# Nanobody mutations against a bacterial PspA-associated domain-containing protein

Target, a bacterial PspA-associated domain-containing protein: MIVRIATEGQYKLADEAADRLNKLDNDAVAAAEAGDEPRFLELFAQIISVIRTEGTPLPADELHGSDVIVPPPDTSYEEARHEFTGDGLIPG

Starting nanobody binder, numbered sequentially along its chain: QLQLVESGGGLVQAGGSMRLSCAASRNNANYEVGWHRQAPGKQRELVAKIDYGSTEFADSVKGRFTISRDNTKNTVYLQMNSLKVEDTAVYYCAAKRYMKTETYWGQGTQVTVSS

Here is the predicted structure of the unmutated complex.
Amino acid sequence: MIVRIATEGQYKLADEAADRLNKLDNDAVAAAEAGDEPRFLELFAQIISVIRTEGTPLPADELHGSDVIVPPPDTSYEEARHEFTGDGLIPG
Amino acid sequence: QLQLVESGGGLVQAGGSMRLSCAASRNNANYEVGWHRQAPGKQRELVAKIDYGSTEFADSVKGRFTISRDNTKNTVYLQMNSLKVEDTAVYYCAAKRYMKTETYWGQGTQVTVSS
């Protein structure tokens, strides 16, 4: 799985990290639907952390299509929560 | 849903220039937009993309193609210069939004480069 953090860069995630990202996204969607801002922001920070620490950075001079694009890490709650809706990253 | 319409393709002589447009049905500033091409008998390949203001290009087009975005018109442009016969393909724009795996595709526009 190739993930881009907007304004930052691309990372390659192995299957285990991709599965963790998907679970965190589902939890973030639930927090956003519940209006639980502290929980959502914690989960969004964990999503960023999984990508940065468990992902392998891809070189900026290599052209790669992204499977997923994550909002900028400094995105406000009101803006970010609107991107975390519905079916999550990997339906099913 | 986001709809994408490509335009600007056609016939051009080698060494010439052409600009493709990808018009979106609504604001696409939060989308990564890529141009892909598919030559006859080949797999579709990504040639350029733009995300916020960051641009990236395939080695085969680097220095010849540029990509830009006009958010007031919800349109992404691919400027193709110094065209070669090998650039002949159907060109597709594709858009991907945050936190979704779905890609929105246009119908494609034919670019034919004659020698």
């Amino acid at each position: 799985m190739i993930v881009r953090i907007a304004t930052e860069g691309q990372y390659k995630l192995a299957d285990e990290a991709a599965d963790r990202l998907n679970k965190l996204d589902n939890d973030a969607v639930a927090a956003a639907e519940a209006g639980d801002e502290p929980r959502f922001l914690e989960l969004f920070a964990q999503i960023i952390s999984v990508i940065r620490t468990e992902g392998t950075p891809l070189p900026a001079d290599e052209l790669h299509g992204s499977d997923v694009i994550v909002p900028p890490p400094d995105t406000s709650y009101e803006e970010a929560r609107h991107e975390f809706t519905g079916d999550g990253l990997i339906p099913g | 849903q986001l709809q994408l319409v490509e335009s600007g393709g056609g016939l051009v002589q080698a060494g010439g220039s052409m600009r493709l447009s990808c018009a979106a049905s609504r604001n696409n500033a939060n989308y990564e937009v890529g141009w892909h091409r598919q030559a006859p008998g080949k797999q579709r390949e990504l040639v350029a993309k733009i995300d916020y203001g960051s641009t990236e290009f395939a080695d085969s087009v680097k220095g010849r193609f540029t990509i830009s975005r006009d958010n007031t018109k919800n349109t992404v442009y691919l400027q193709m210069n110094s065209l070669k016969v090998e650039d002949t393909a159907v060109y597709y724009c594709a858009a991907k939004r945050y936190m979704k795996t779905e890609t929105y595709w246009g119908q494609g526009t034919q670019v034919t480069v004659s020698s």

All structures and effects on binding were computational predictions, not measurements.

## E32A

With E32A, the binder was predicted to grip the target far worse than the starting reference did. Its Glu32, in CDR1, had formed a salt bridge with target Arg4, hydrogen-bonded to Ser66 and rested against Ile69. Alanine can make neither polar interaction, which probably explains why the design had no reliable modelled pose.

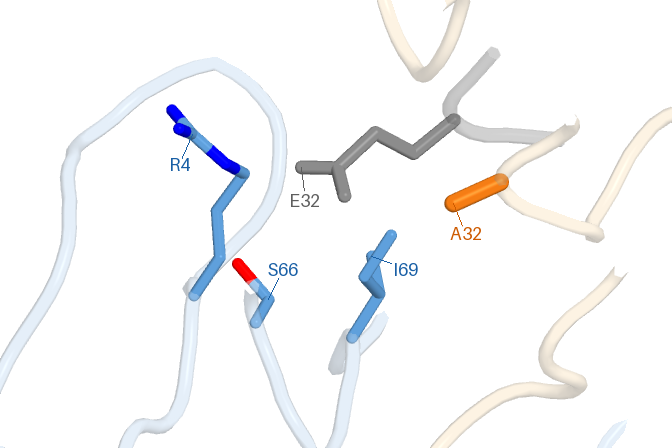
E32A, with the old side chain in gray, the new one in orange, and target Arg4, Ser66 and Ile69 in blue. Dashes in these pictures mark polar contacts in a single prediction; the text goes by what most predictions agree on, which may be fewer bonds.

## K96D

When K96D was engineered into the binder, the target was predicted to find it a looser partner. Lys96 in CDR3 had lain against target Ser66, Asp67 and Ile69 and hydrogen-bonded to the Asp67 backbone. The mutant could not be placed confidently, but a short acid near Asp67 would plausibly be repelled.

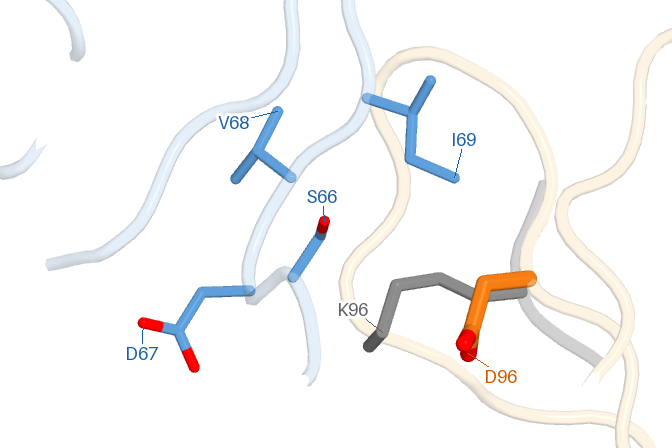
K96D beside target Ser66, Asp67 and Ile69.

## N30E/M99H

N30E/M99H seemed to diminish predicted affinity greatly. Binder Asn30, in CDR1, had only grazed target Glu83. Met99, in CDR3, had nestled among target Asp25, Val70, Pro71, Glu83, Phe84 and Leu89, with a backbone hydrogen bond to Ile69. No dependable pose emerged. Polar histidine might have suited this largely nonpolar pocket poorly, or the new glutamate might have repelled Glu83.

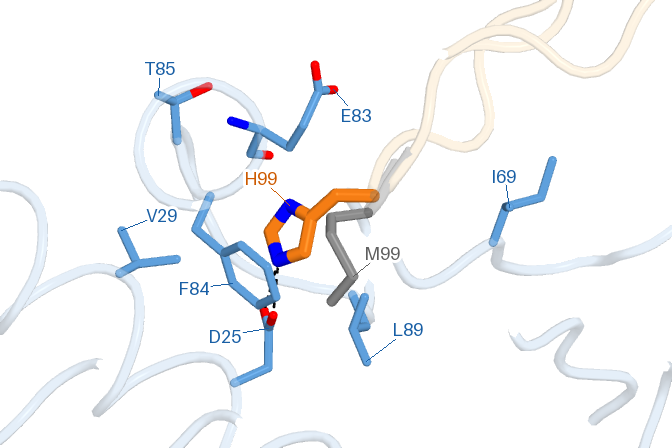
M99H among target Asp25, Ile69, Phe84 and Leu89.

## K49M

When it came to K49M, predicted binding got far better. Lys49 in CDR2 had touched target Leu63 and hydrogen-bonded to the His64 backbone, but it put a positive charge near Arg4. Methionine packed against Leu63 and His64 without that charge, suggesting that relief of repulsion outweighed the lost bond. Binder Glu32 also gained a hydrogen bond to the target's Ser66 backbone. This design became the reference.

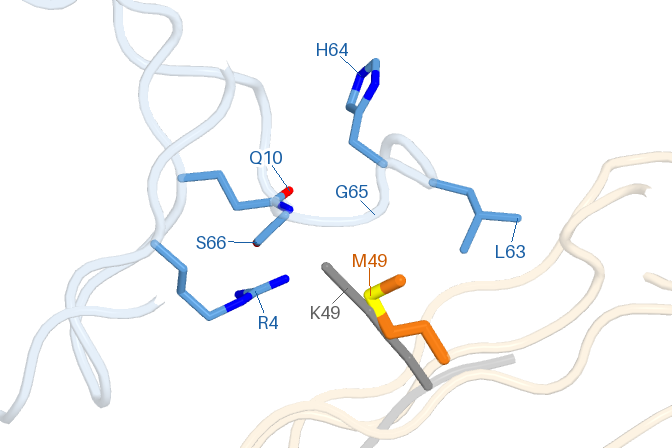
K49M near target Arg4, Leu63 and His64.

## S54D

The S54D variant differed little from the reference in computed binding. Neither serine nor aspartate at this CDR2 position made lasting contact with the target, so the added charge had no evident partner. The reference stood.

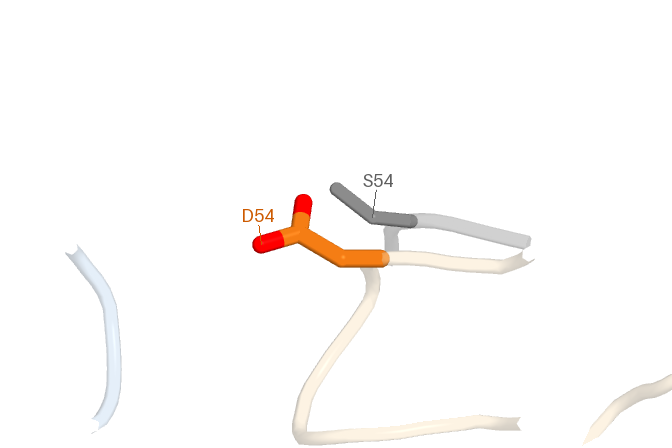
S54D, with no target residue close enough to draw.

## E56D

With E56D, the binder held the target about as firmly in the prediction. Both acids at this CDR2 position leaned on target Leu63, a contact that apparently tolerated a side chain one carbon shorter. Glu56 was retained.

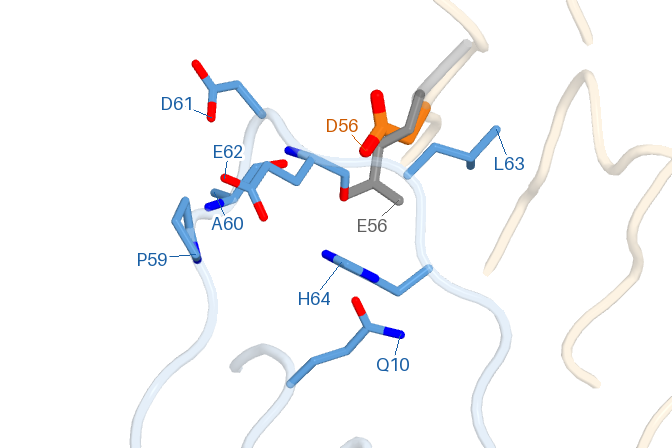
E56D near target Asp61, Glu62 and Leu63.

## M49Y

With M49Y, the binder's predicted grip stayed about the same. Tyrosine kept the contact with target Leu63 and met Arg4 instead of His64. Binder Tyr52 gained a hydrogen bond to target Glu83, while binder Glu32 lost its bonds to target Ser66. Met49 stayed, but the tie suggested that neutrality mattered more here than exact shape.

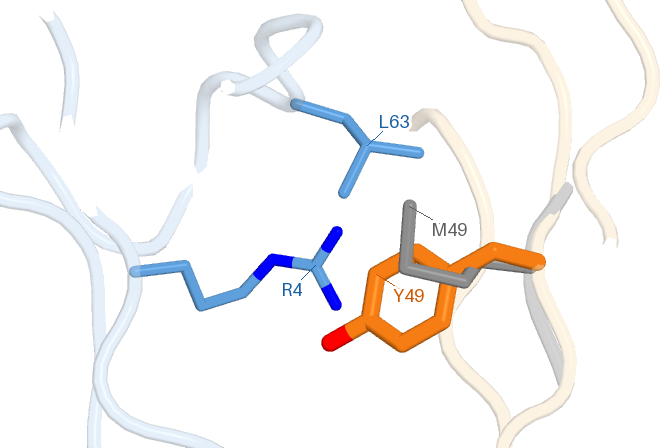
M49Y beside target Arg4 and Leu63, with the old binder laid onto the new pose.

## Y52N/M99I

Engineering in Y52N/M99I gave the target a far looser predicted partner. In CDR2, Tyr52 had packed against target Ala6 and Thr7, whereas asparagine scarcely reached Thr7. Binder Ile99 preserved the backbone bond to target Ile69 and touched Glu83, but lost Asp25 and Val70. Either the missing ring or isoleucine's shorter, branched shape could have been responsible.

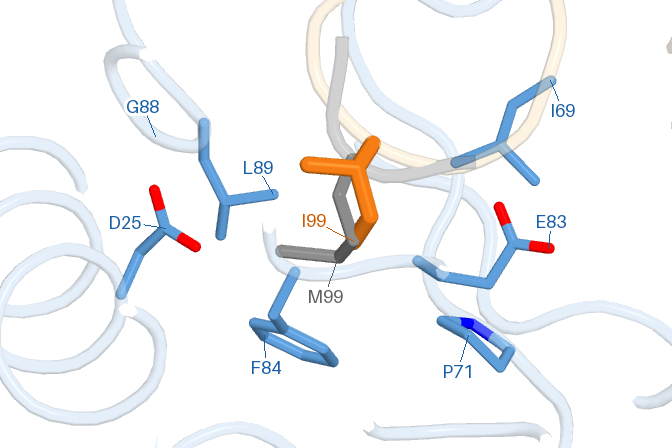
M99I among target Asp25, Pro71, Phe84 and Leu89.

## M99Y/K100F

M99Y/K100F seemed to diminish computed affinity sharply. Binder Tyr99 kept the backbone bond and reached target Ile47, but gave up Pro71 and Leu89. Next along CDR3, phenylalanine exchanged Lys100's hydrogen bonds to target Thr85 for packing against Gly88 and Leu89. A rigid ring may have fitted methionine's pocket badly, although the two mutations could not be separated.

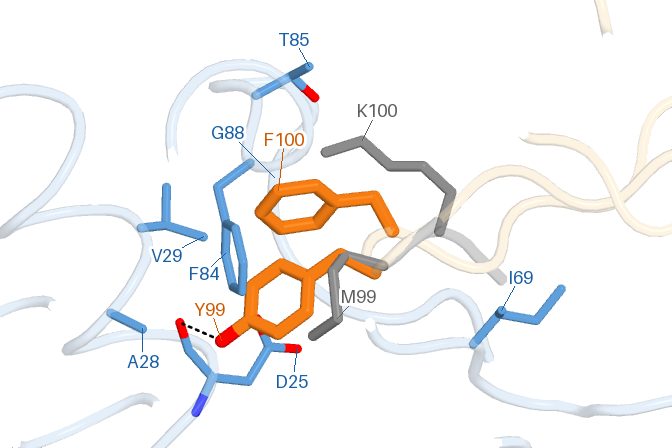
M99Y/K100F near target Asp25, Phe84, Thr85 and Gly88.

## S54D/K100Y

As for S54D/K100Y, modelled binding got better. Binder Asp54 still had no steady partner, while Tyr100 lay against target Asp87 in place of lysine's bonds to Thr85. Binder Glu56 also picked up contact with target Asp61. Because S54D alone had changed little, the tyrosine, with its broad packing surface, was the likelier cause. Both mutations entered the reference.

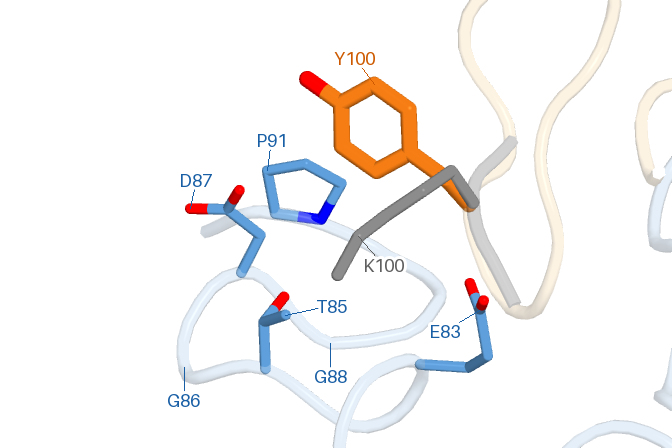
K100Y beside target Thr85, Asp87 and Gly88.

## N28I

The N28I variant was predicted to be a stronger binder than the reference. Neither side chain at this CDR1 position touched the target consistently, so the contacts did not explain the gain. N28I was carried forward.

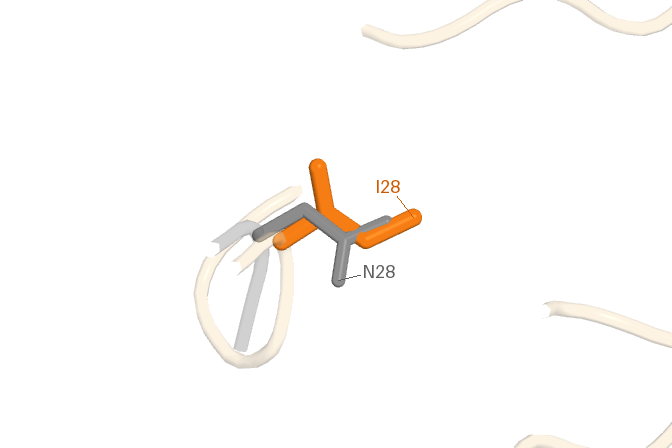
N28I, with no target residue near enough to show.

## M99L

With M99L, the binder was predicted to hold the target far less firmly. Leucine kept the backbone bond to target Ile69 and contact with Phe84, but lost Asp25, Val70, Pro71 and Leu89. Binder Thr101 also parted from Leu89. Salt bridges gained from binder Asp51 and Arg97 to target Arg4 and Glu83, respectively, did not compensate. This lone mutation suggested that the pocket needed methionine's flexible, unbranched reach as well as its hydrophobicity.

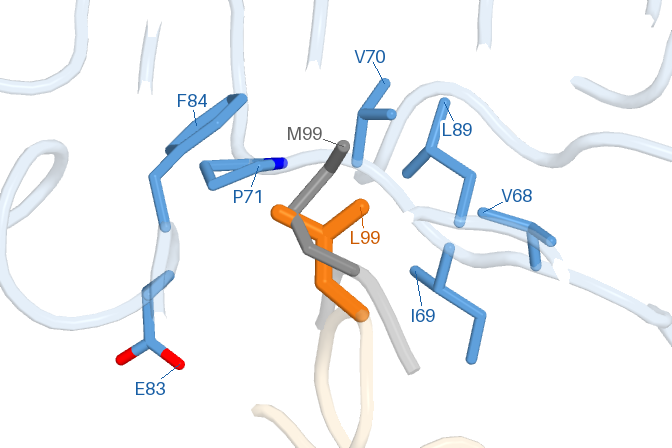
M99L among target Val70, Pro71, Phe84 and Leu89.

## F57S/Y100H

With F57S/Y100H, the binder gripped the target better in the prediction. Position 57 in CDR2 only brushed target Leu63 with either side chain, while binder His100 traded packing against target Asp87 for a hydrogen bond to Thr85. Binder Asn30 and Arg97 gained hydrogen bonds to target Glu83 and the His82 backbone, respectively, though some contacts elsewhere lapsed. The added polar bonding may have helped, but neither mutation could be credited alone. Both joined the reference.

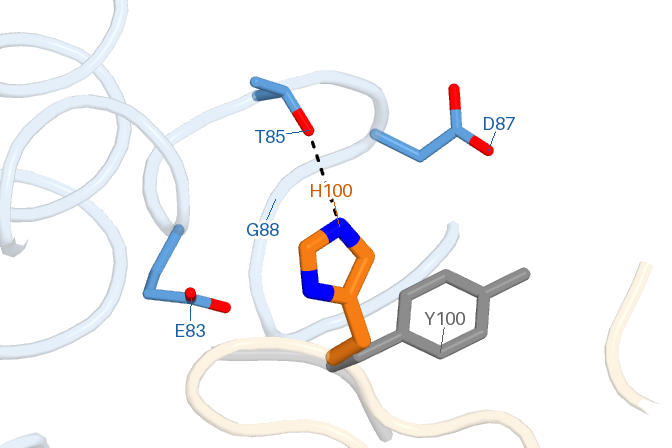
Y100H beside target Glu83, Thr85 and Asp87.

## K96V

With K96V engineered in, the target was expected to find the binder an essentially unchanged partner. Valine kept contact with target Ile69 but not Ser66 or Asp67. Position 96 thus appeared not to need a positive charge, and the earlier aspartate had probably hurt by adding a negative one. Lys96 remained.

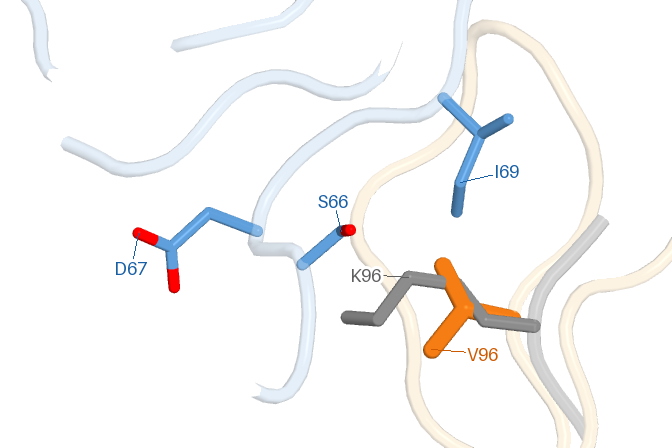
K96V beside target Ser66, Asp67 and Ile69.

## D51R

D51R seemed to diminish modelled affinity severely. Asp51 in CDR2 had sat against target Arg4. Arginine still touched that residue but brought like charges together, the probable reason for the loss. Binder Asn30 also stopped packing against target Glu83.

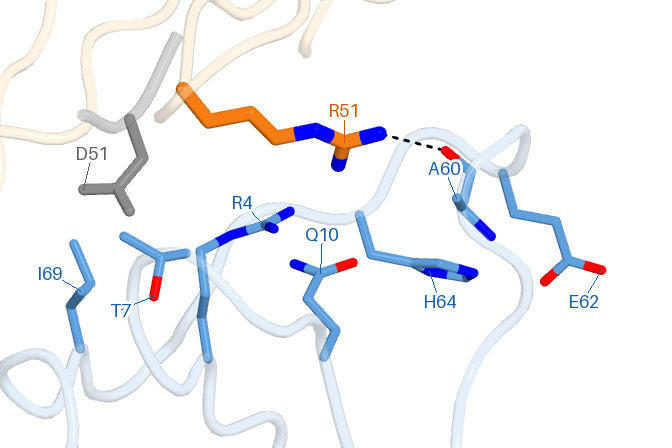
D51R near target Arg4, Thr7 and Gln10.

## E32W/H100N

When it came to E32W/H100N, predicted binding got far worse. Binder Trp32 touched target Ile69 but lacked the salt bridge to Arg4 and the hydrogen bonds to Ser66. Binder Asn100 lost the bond to target Thr85. A salt bridge from binder Glu56 to Arg4 did not make up the difference. The result echoed E32A, although H100N might also have contributed.

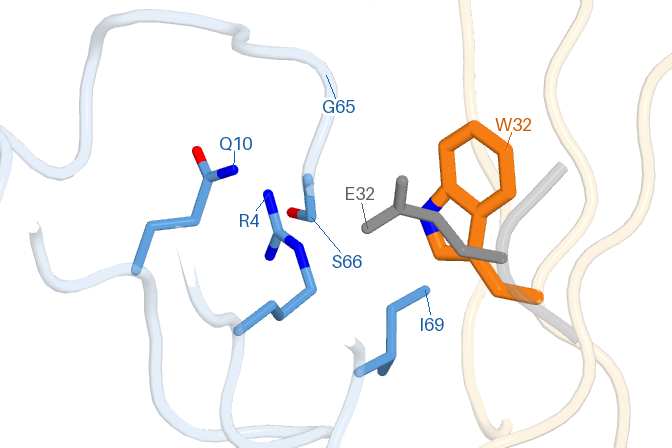
E32W near target Arg4, Ser66 and Ile69.

## M49K/K96Q

The M49K/K96Q variant was computed to be a far weaker binder than the reference. Binder Lys49 again placed a positive charge by target Arg4, and binder Glu32 lost its bonds to target Ser66. The binder's Gln96 touched target Ile69 and hydrogen-bonded to the Asp67 backbone. Given the earlier effect of K49M alone, renewed repulsion was the likelier cause.

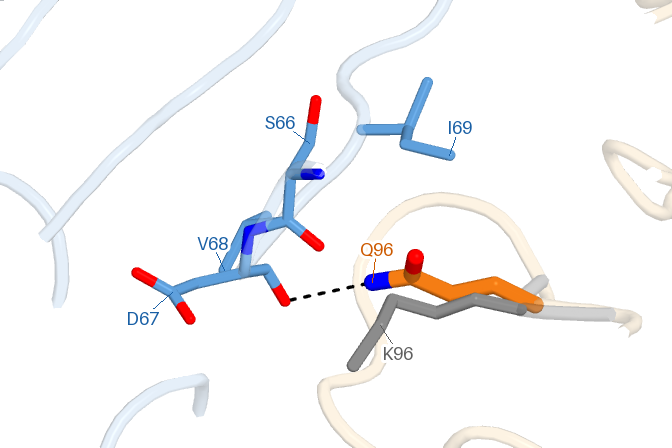
K96Q beside target Ser66, Asp67 and Ile69.

## S57K/T101Y

With S57K/T101Y, the binder was predicted to hold the target less firmly. Its position 57 still hardly touched target Leu63. In CDR3, Thr101 had packed against target Leu89, and tyrosine extended this to Val68, Ile90 and Pro91. The wider contact did not explain the decline, and neither mutation was tried alone.

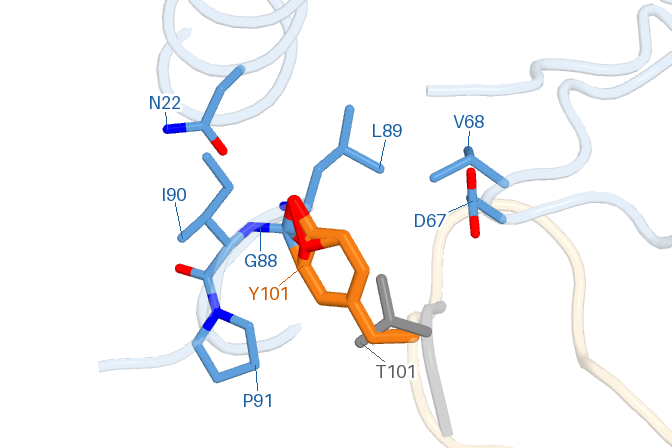
T101Y near target Val68, Leu89, Ile90 and Pro91.

## N28I/K49M/S54D/F57S/K100H

The best design carried N28I/K49M/S54D/F57S/K100H. It had a confidently modelled interface and was predicted to bind far better than the start.

Final sequence: QLQLVESGGGLVQAGGSMRLSCAASRNIANYEVGWHRQAPGKQRELVAMIDYGDTESADSVKGRFTISRDNTKNTVYLQMNSLKVEDTAVYYCAAKRYMHTETYWGQGTQVTVSS

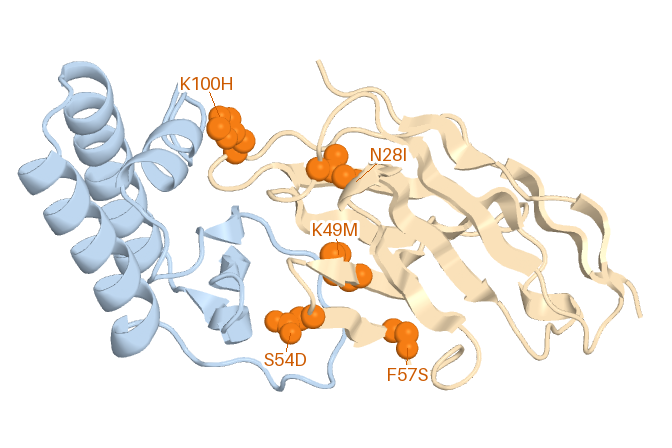
The final complex, with the target in pale blue, the binder in pale orange and side chains that differ from the start as orange spheres.

## What the target wants from a binder

The predictions favored two anchors on the binder: Glu32, pairing with target Arg4 and Ser66, and Met99, filling the pocket lined by target Val70, Pro71, Phe84 and Leu89. Every design that replaced either fared far worse, even with leucine at 99.

Around target Arg4, they favored an uncharged methionine or tyrosine at binder position 49 and aspartate at 51, with positive charge avoided at both. Binder position 96 accepted lysine or valine against target Ile69, but not aspartate. At binder position 100, tyrosine and then histidine featured in improved designs, each alongside another mutation. Ile28 was favored for no visible reason, and a larger contact patch did not by itself ensure stronger predicted binding.